# A nanobody against an AlpA family phage regulatory protein

The surface this nanobody covers is the end of a helix, carrying tyrosine, isoleucine, histidine and leucine side chains, together with a neighbouring loop and strands. It belongs to our target, an AlpA family phage regulatory protein from Sphingomonadaceae. All the structures and binding outcomes that follow are computed, not measured.

The target sequence: MDESKEQFLRLRAVIAKTGKPKASIYRDIHLGTFPAPEKIGARAVAWRLSRILRWMQAPSAYQDD

The starting nanobody: QVQLVESGGGLVQAGGSLRLSCAASGRFDSINAVGWFRQAPGKEREIVGAIFFIIDYPYYADSVRGRVTISRDYAQNTVYLQMNSLKPEDTAVYYCAAGVRRKYGSVHAPEKYGYWGQGTQVTVSS

Modelled complex:
């Protein structure tokens, strides 16, 4: 089940999984070509694995919606 | 709703500095981004820089990179644009704009910003 495999990834895990350094991730979030994170606590943000995998399907064509 | 008021514009000599302020009032909790735009006479409005609150990390356009800094004062609901080493080509009306939480998209796209200030004139004399 795809929902049962969902997990939140913090920035270090996103860097490791995508091969993108922090600066590139943030730049692409600003440009709308990489998924923005979600707030998961008062001072914590994370990315859903499913959003990262969607980006990985076509990195050069991704548009954040 | 949200109201944005820019201040800090004025006349400055080339090489000088100015700090622009964007004070927000109203339903501030729905805002997820602030962008600074500028428009010179006869030109299209262009981004100067922006910050997405979720990542708390600023973006700067290439034309101003290294010369501007965006910062926030959470207590006063204010975003600042510090501009240094100003050049005559920086002369423009500067606007702050705010985006709502449900939409991130590109910082360059003016349509993502639902609220706009009235603008403040910056004039850099040579």
């Amino acid at each position: 089940m795809d929902e049962s495999k969902e997990q939140f990834l913090r920035l270090r895990a996103v860097i490791a999984k995508t091969g993108k350094p922090k600066a590139s991730i943030y730049r692409d979030i600003h440009l709308g070509t990489f998924p923005a994170p979600e707030k998961i606590g008062a001072r914590a943000v994370a990315w859903r694995l499913s959003r990262i995998l969607r980006w990985m399907q076509a990195p050069s064509a991704y548009q954040d919606d | 709703q949200v109201q944005l008021v820019e201040s800090g514009g004025g006349l400055v000599q080339a090489g000088g500095s100015l700090r622009l302020s964007c004070a927000a009032s109203g339903r501030f909790d729905s805002i997820n981004a602030v962008g600074w735009f500028r428009q010179a006479p006869g030109k299209e409005r262009e981004i100067v820089g922006a910050i997405f609150f979720i990542i708390d990390y600023p973006y700067y356009a290439d034309s101003v990179r290294g010369r501007v800094t965006i910062s926030r004062d959470y207590a006063q609901n204010t975003v600042y644009l510090q501009m240094n080493s100003l050049k005559p080509e920086d002369t423009a009306v500067y606007y702050c704009a705010a985006g709502v939480r449900r939409k991130y998209g590109s910082v360059h796209a003016p349509e993502k910003y639902g609220y706009w200030g009235q603008g403040t004139q910056v004039t850099v004399s040579s």

We number residues sequentially along each chain, not by an antibody scheme. In the binder's CDR2, Phe52, Ile55, Tyr57 and Tyr59 lie along the target helix between Tyr26 and Leu31, while Ile54 reaches the target's Pro37, Lys39 and Val45. From CDR3, Tyr104, Ser106 and Val107 meet target Ala36, Leu31 and His30, respectively. Each mutant is made from the running best, initially this starting design, and compared with it.

1. F53L, in CDR2, is predicted to be deleterious. Neither side chain makes lasting contact with the target, but the neighbours rearrange: binder Ile54 trades target Pro37 for Glu38, and binder Ile55 loses target His30. The phenylalanine may help shape the loop, and it stays.

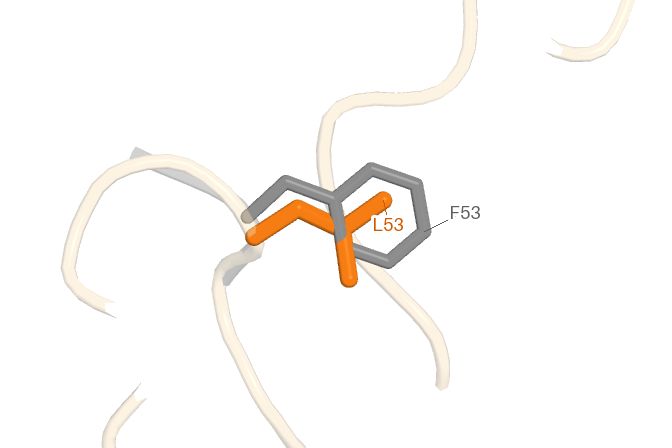
The F53L swap, with no target residue near enough to draw; close-ups show the old side chain in gray, the new one in orange and target residues in blue. Throughout, dashed lines are the polar contacts of just the one model drawn; the text follows the consensus of the predictions, so the two can differ.

2. With P58H, also in CDR2, predicted affinity decreases sharply. The proline only grazes target His30, yet the mutant cannot be placed reliably on the target. Proline restricts the backbone, so its role may be structural.

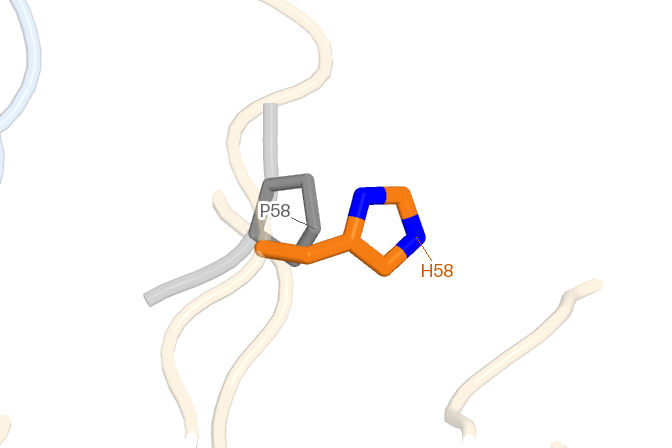
The P58H swap, with no target residue close enough to show.

3. S106H, in CDR3, is predicted to be neutral. The serine rests against target Leu31, whereas the histidine makes a backbone-to-backbone hydrogen bond with target His30. Binder Gly105 gains a similar bond to target Ile29, and binder Tyr59 reaches target Arg27. These new contacts bring no net advantage, and the running best keeps its serine.

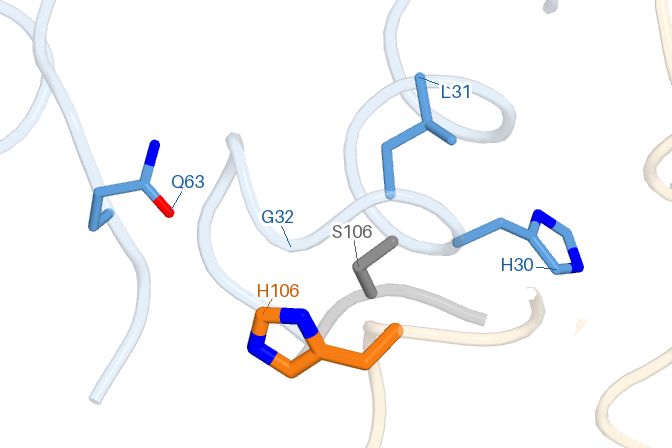
S106H beside target His30, Leu31, Gly32 and Gln63.

4. Back in CDR2, P58G sends computed binding far down. The proline's light touch on target His30 gives way to an uncertain binding arrangement. Glycine has no side chain to clash, which suggests that bulk alone is not the problem at this position.

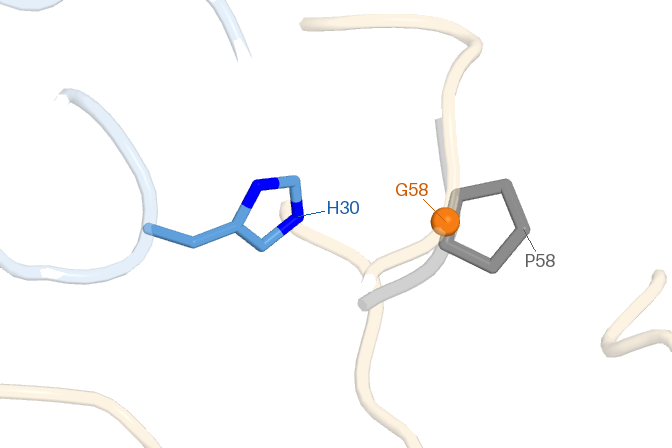
P58G near target His30.

5. Next door, Y59R is predicted to diminish binding. The tyrosine lies against target His30 and Leu31; the arginine keeps His30 but exchanges Leu31 for Arg27. Binder Phe52 also picks up target Ala36. Giving up a hydrophobic contact while bringing like charges together plausibly explains the cost.

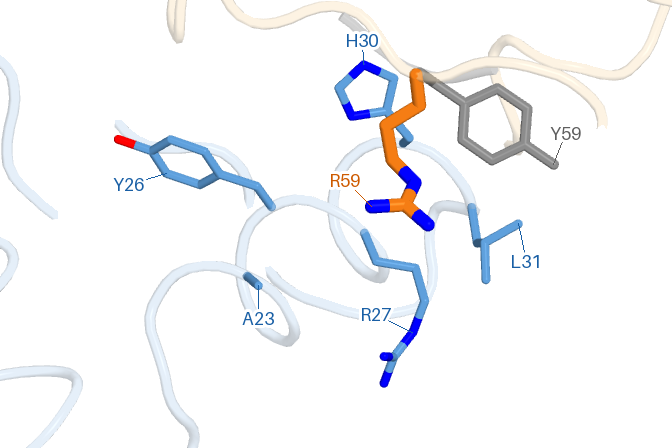
Y59R with target Ala23, Tyr26, Arg27, His30 and Leu31.

6. The CDR3 swap G105V is predicted to be harmful. The glycine skims the target from Ile29 to Gly32, but the valine brushes only His30, and binder Ile55 loses its own contact with that histidine. Glycine's small size or backbone freedom may let the loop follow the end of the helix.

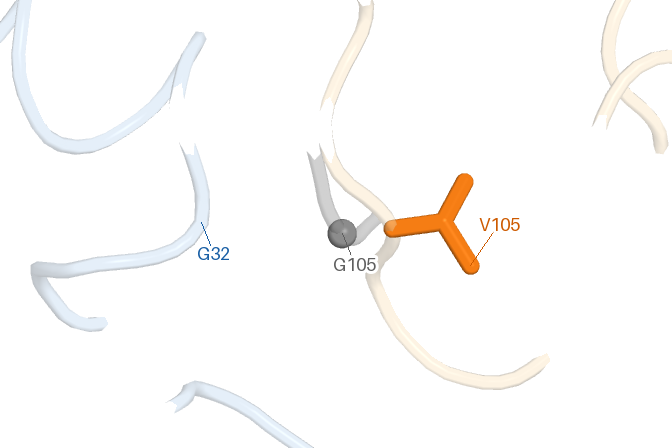
G105V next to target Gly32.

7. At the following position, S106Y lowers predicted affinity. Packing against target Leu31 is replaced by a glancing contact with His30, and binder Ile54 moves from target Lys39 to Glu38. Histidine gives up Leu31 here without penalty, so the difference may be that the larger tyrosine brings no compensating backbone bonds.

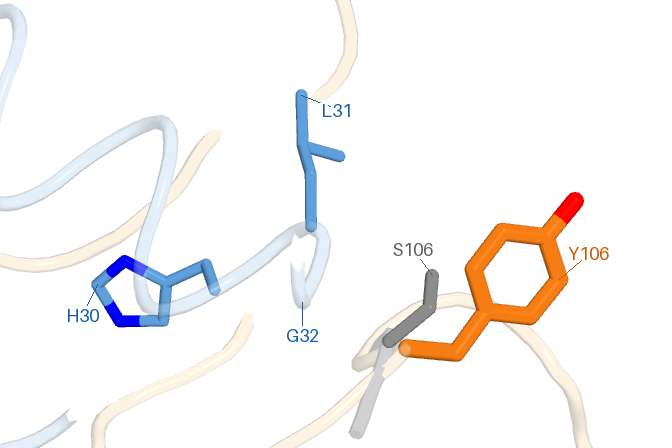
S106Y alongside target His30, Leu31 and Gly32.

8. P58K, in CDR2, is predicted to be strongly deleterious. Once more, a proline that hardly meets target His30 is replaced, and no dependable placement emerges. Aromatic, tiny and charged replacements all fare alike, suggesting that the proline holds its neighbours in position for binding.

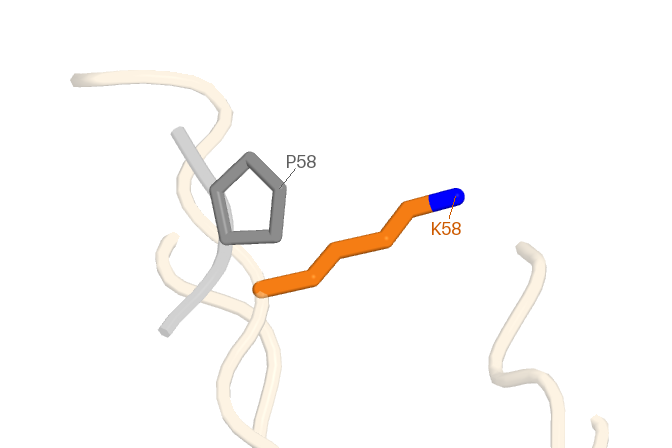
The P58K swap, with no target residue within drawing range.

9. When CDR2 takes the swap I55F, computed binding goes down. Both side chains touch target Tyr26, Ile29, His30 and Pro37. Elsewhere, binder Ile54 gains target Glu38 and binder Tyr59 loses target Leu31. With its own partners unchanged, the flat ring may simply fit this hydrophobic patch less well than isoleucine.

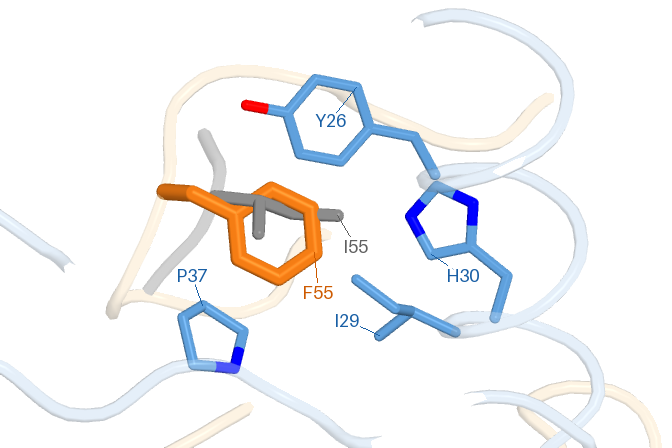
I55F among target Tyr26, Ile29, His30 and Pro37.

10. Y57W, in the same loop, is predicted to be harmless. Tryptophan preserves the packing against target Tyr26 and the hydrogen bond from its own backbone to target His30, and its larger ring also leans on target Lys22 and His30. Binder Ile55 loses that histidine, perhaps offsetting the gain. The starting design remains the running best.

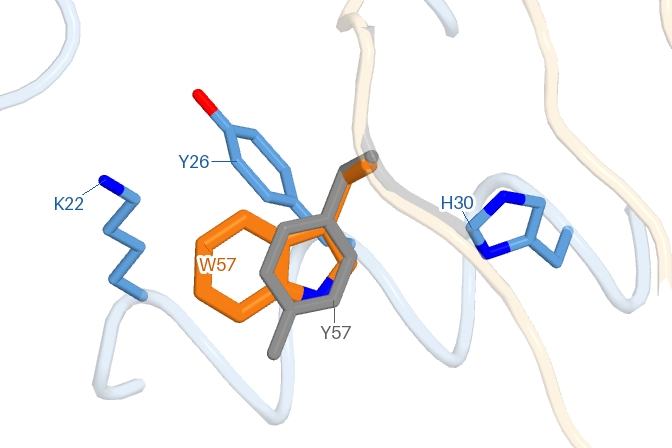
Y57W with target Lys22, Tyr26 and His30.

11. The CDR2 swap F52I is predicted to boost binding. Isoleucine sits against target Ile29 and His30, just as phenylalanine does, so the contacts do not explain the gain. A smaller, branched hydrophobic group may settle more comfortably against the helix. This mutant becomes the running best.

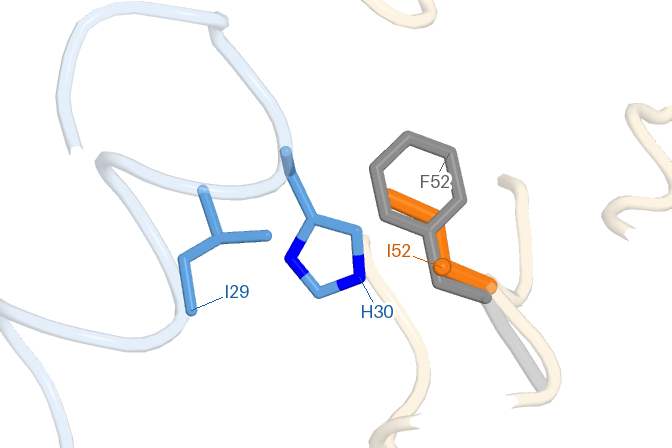
F52I beside target Ile29 and His30.

12. With V107T, in CDR3, predicted affinity increases. Threonine retains valine's packing and backbone-to-backbone hydrogen bond with target His30, and adds hydrogen bonds to that residue's backbone and side chain. It has nearly valine's shape, with a hydroxyl in place of a methyl, and the added bonding probably outweighs binder Tyr59 losing target Leu31. The swap is carried forward with F52I.

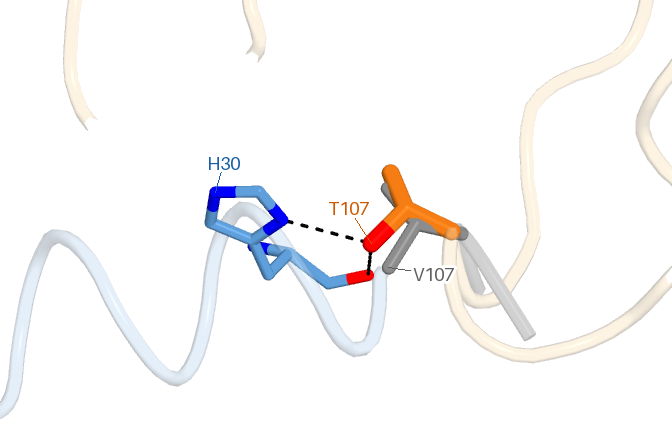
V107T next to target His30.

13. I51H, in CDR2, is predicted to be harmful. Old and new residues alike only brush target His30, so the interface offers no clear explanation. A polar ring may disturb the nanobody's own packing beneath the loop. The isoleucine stays.

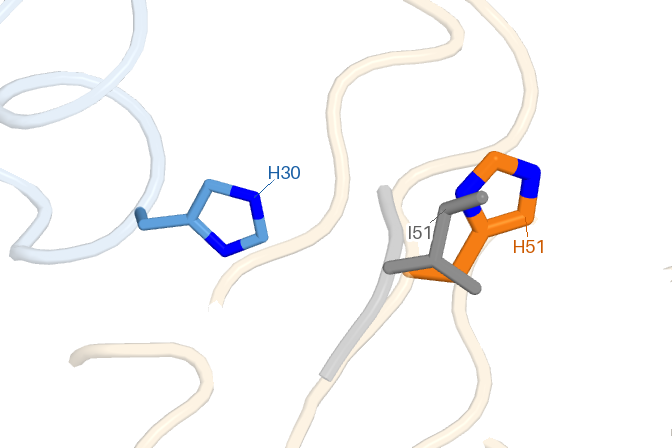
I51H near target His30.

14. Further along CDR2, I55M brings computed binding down. Methionine keeps the partners that isoleucine has in the running best, target Tyr26, Ile29 and Pro37, but the nanobody shifts on the surface. Binder Tyr57 gains target Ala23, while binder Ile52 loses target Ile29. Taken with the phenylalanine result, this suggests that isoleucine's compact, branched shape matters here.

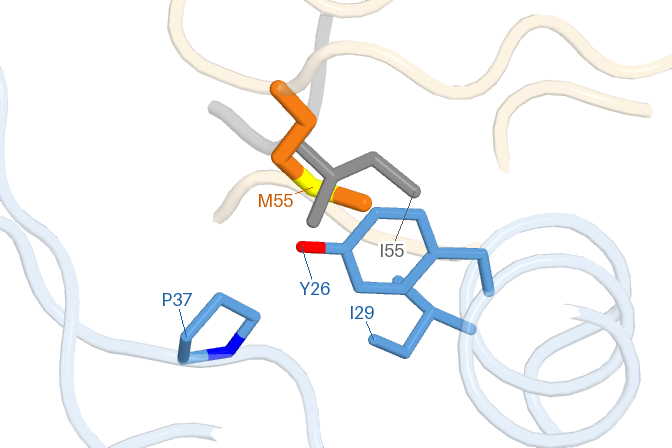
I55M among target Tyr26, Ile29 and Pro37.

15. I52R, again in CDR2, is predicted to diminish binding greatly. Arginine still lies against target Ile29 and His30, and even adds a hydrogen bond to the Ile29 backbone. Confining a long, charged side chain at a largely hydrophobic site probably costs much more than that bond returns. The running best keeps Ile52.

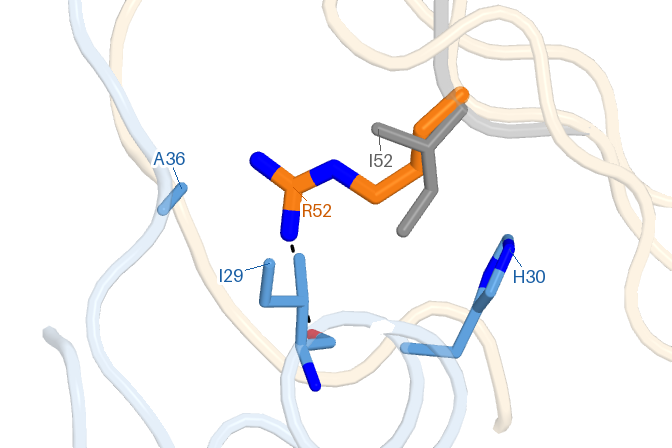
I52R with target Ile29, His30 and Ala36.

16. In CDR3, Y104S is predicted to be beneficial. The tyrosine, which meets target Ala36 in the starting design, by now only grazes target Asp64. Serine lightly touches both Asp64 and Asp65 at the target's acidic tail. Such faint contacts explain little, though a small polar residue may suit these surroundings better than a bulky ring. The swap joins the running best.

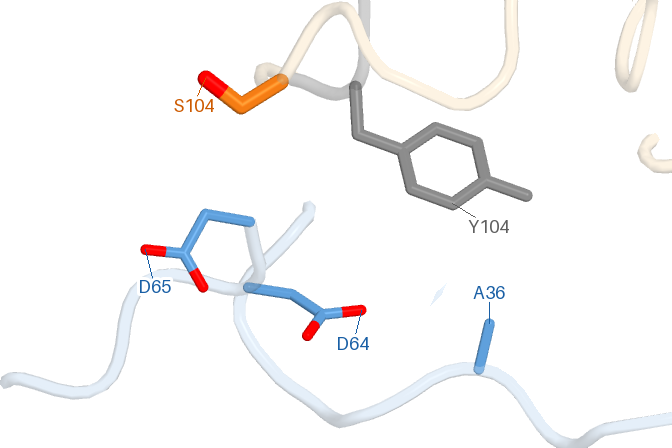
Y104S near target Ala36, Asp64 and Asp65.

17. With I51L, in CDR2, predicted affinity is essentially unchanged. Leucine, like isoleucine, makes only marginal contact with target His30. Set against the histidine result, this suggests that aliphatic character matters more here than exact branching. The swap is not carried forward.

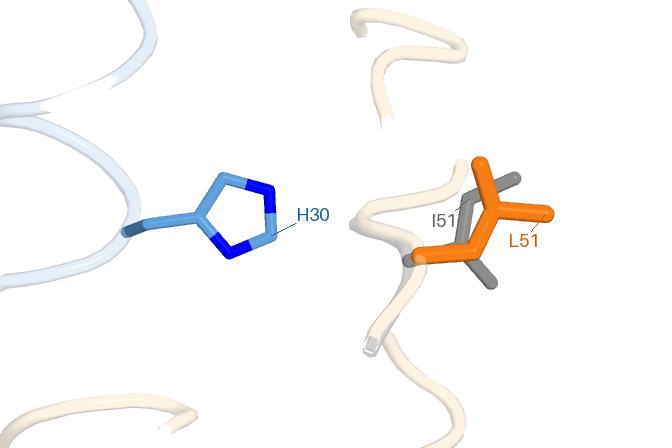
I51L beside target His30.

18. S104T, in CDR3, is predicted to be neutral. Threonine settles against target Asp65, where serine merely skims Asp64 and Asp65, but the closer contact brings no computed advantage. Either small hydroxyl side chain seems acceptable, and the serine stays.

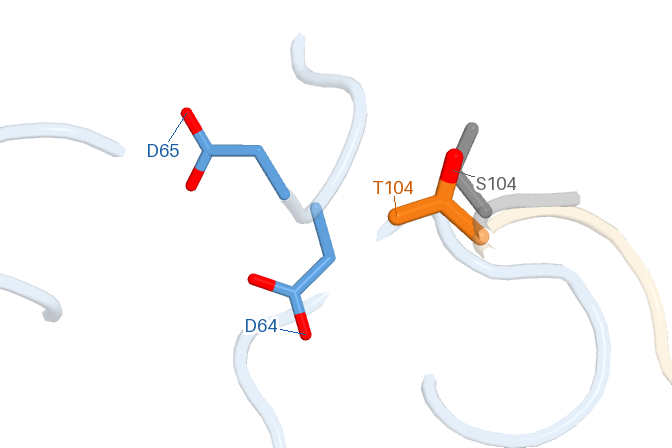
S104T with target Asp64 and Asp65.

The best design overall is therefore F52I/Y104S/V107T. It is predicted to bind far better than the starting nanobody, and its interface is modelled with confidence.

Its sequence: QVQLVESGGGLVQAGGSLRLSCAASGRFDSINAVGWFRQAPGKEREIVGAIIFIIDYPYYADSVRGRVTISRDYAQNTVYLQMNSLKPEDTAVYYCAAGVRRKSGSTHAPEKYGYWGQGTQVTVSS

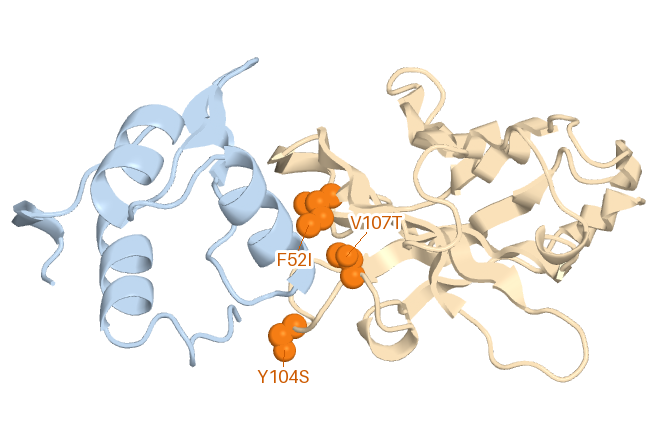
The whole final complex, with the target in pale blue, the binder in pale orange and the side chains changed by F52I/Y104S/V107T as orange spheres.

So what does this target want from a binder? The predictions favor an interface centred on target His30. Binder Ile52 and Tyr59 rest against it, the backbone of binder Tyr57 hydrogen-bonds to it, and binder Thr107 supplies both packing and hydrogen bonds. Beside this centre, they favor branched hydrophobic side chains: Ile52 also covers target Ile29, and Ile55 covers target Tyr26, Ile29 and Pro37. Binder Ile54, never swapped here, extends the interface over target Pro37, Glu38, Lys39 and Val45.

Elsewhere on the binder, the predictions accept tyrosine or tryptophan at 57, against target Tyr26, and serine or histidine at 106. Positions with little direct contact matter too: they favor an aliphatic residue at 51, a small hydroxyl side chain at 104, phenylalanine at 53, glycine at 105 and especially proline at 58. They argue most strongly against replacing that proline or putting arginine at 52, and also against arginine at 59, phenylalanine or methionine at 55, and tyrosine at 106. On this surface, an added contact raises predicted affinity only sometimes, and the shape and polarity of the side chain appear to be the better guide.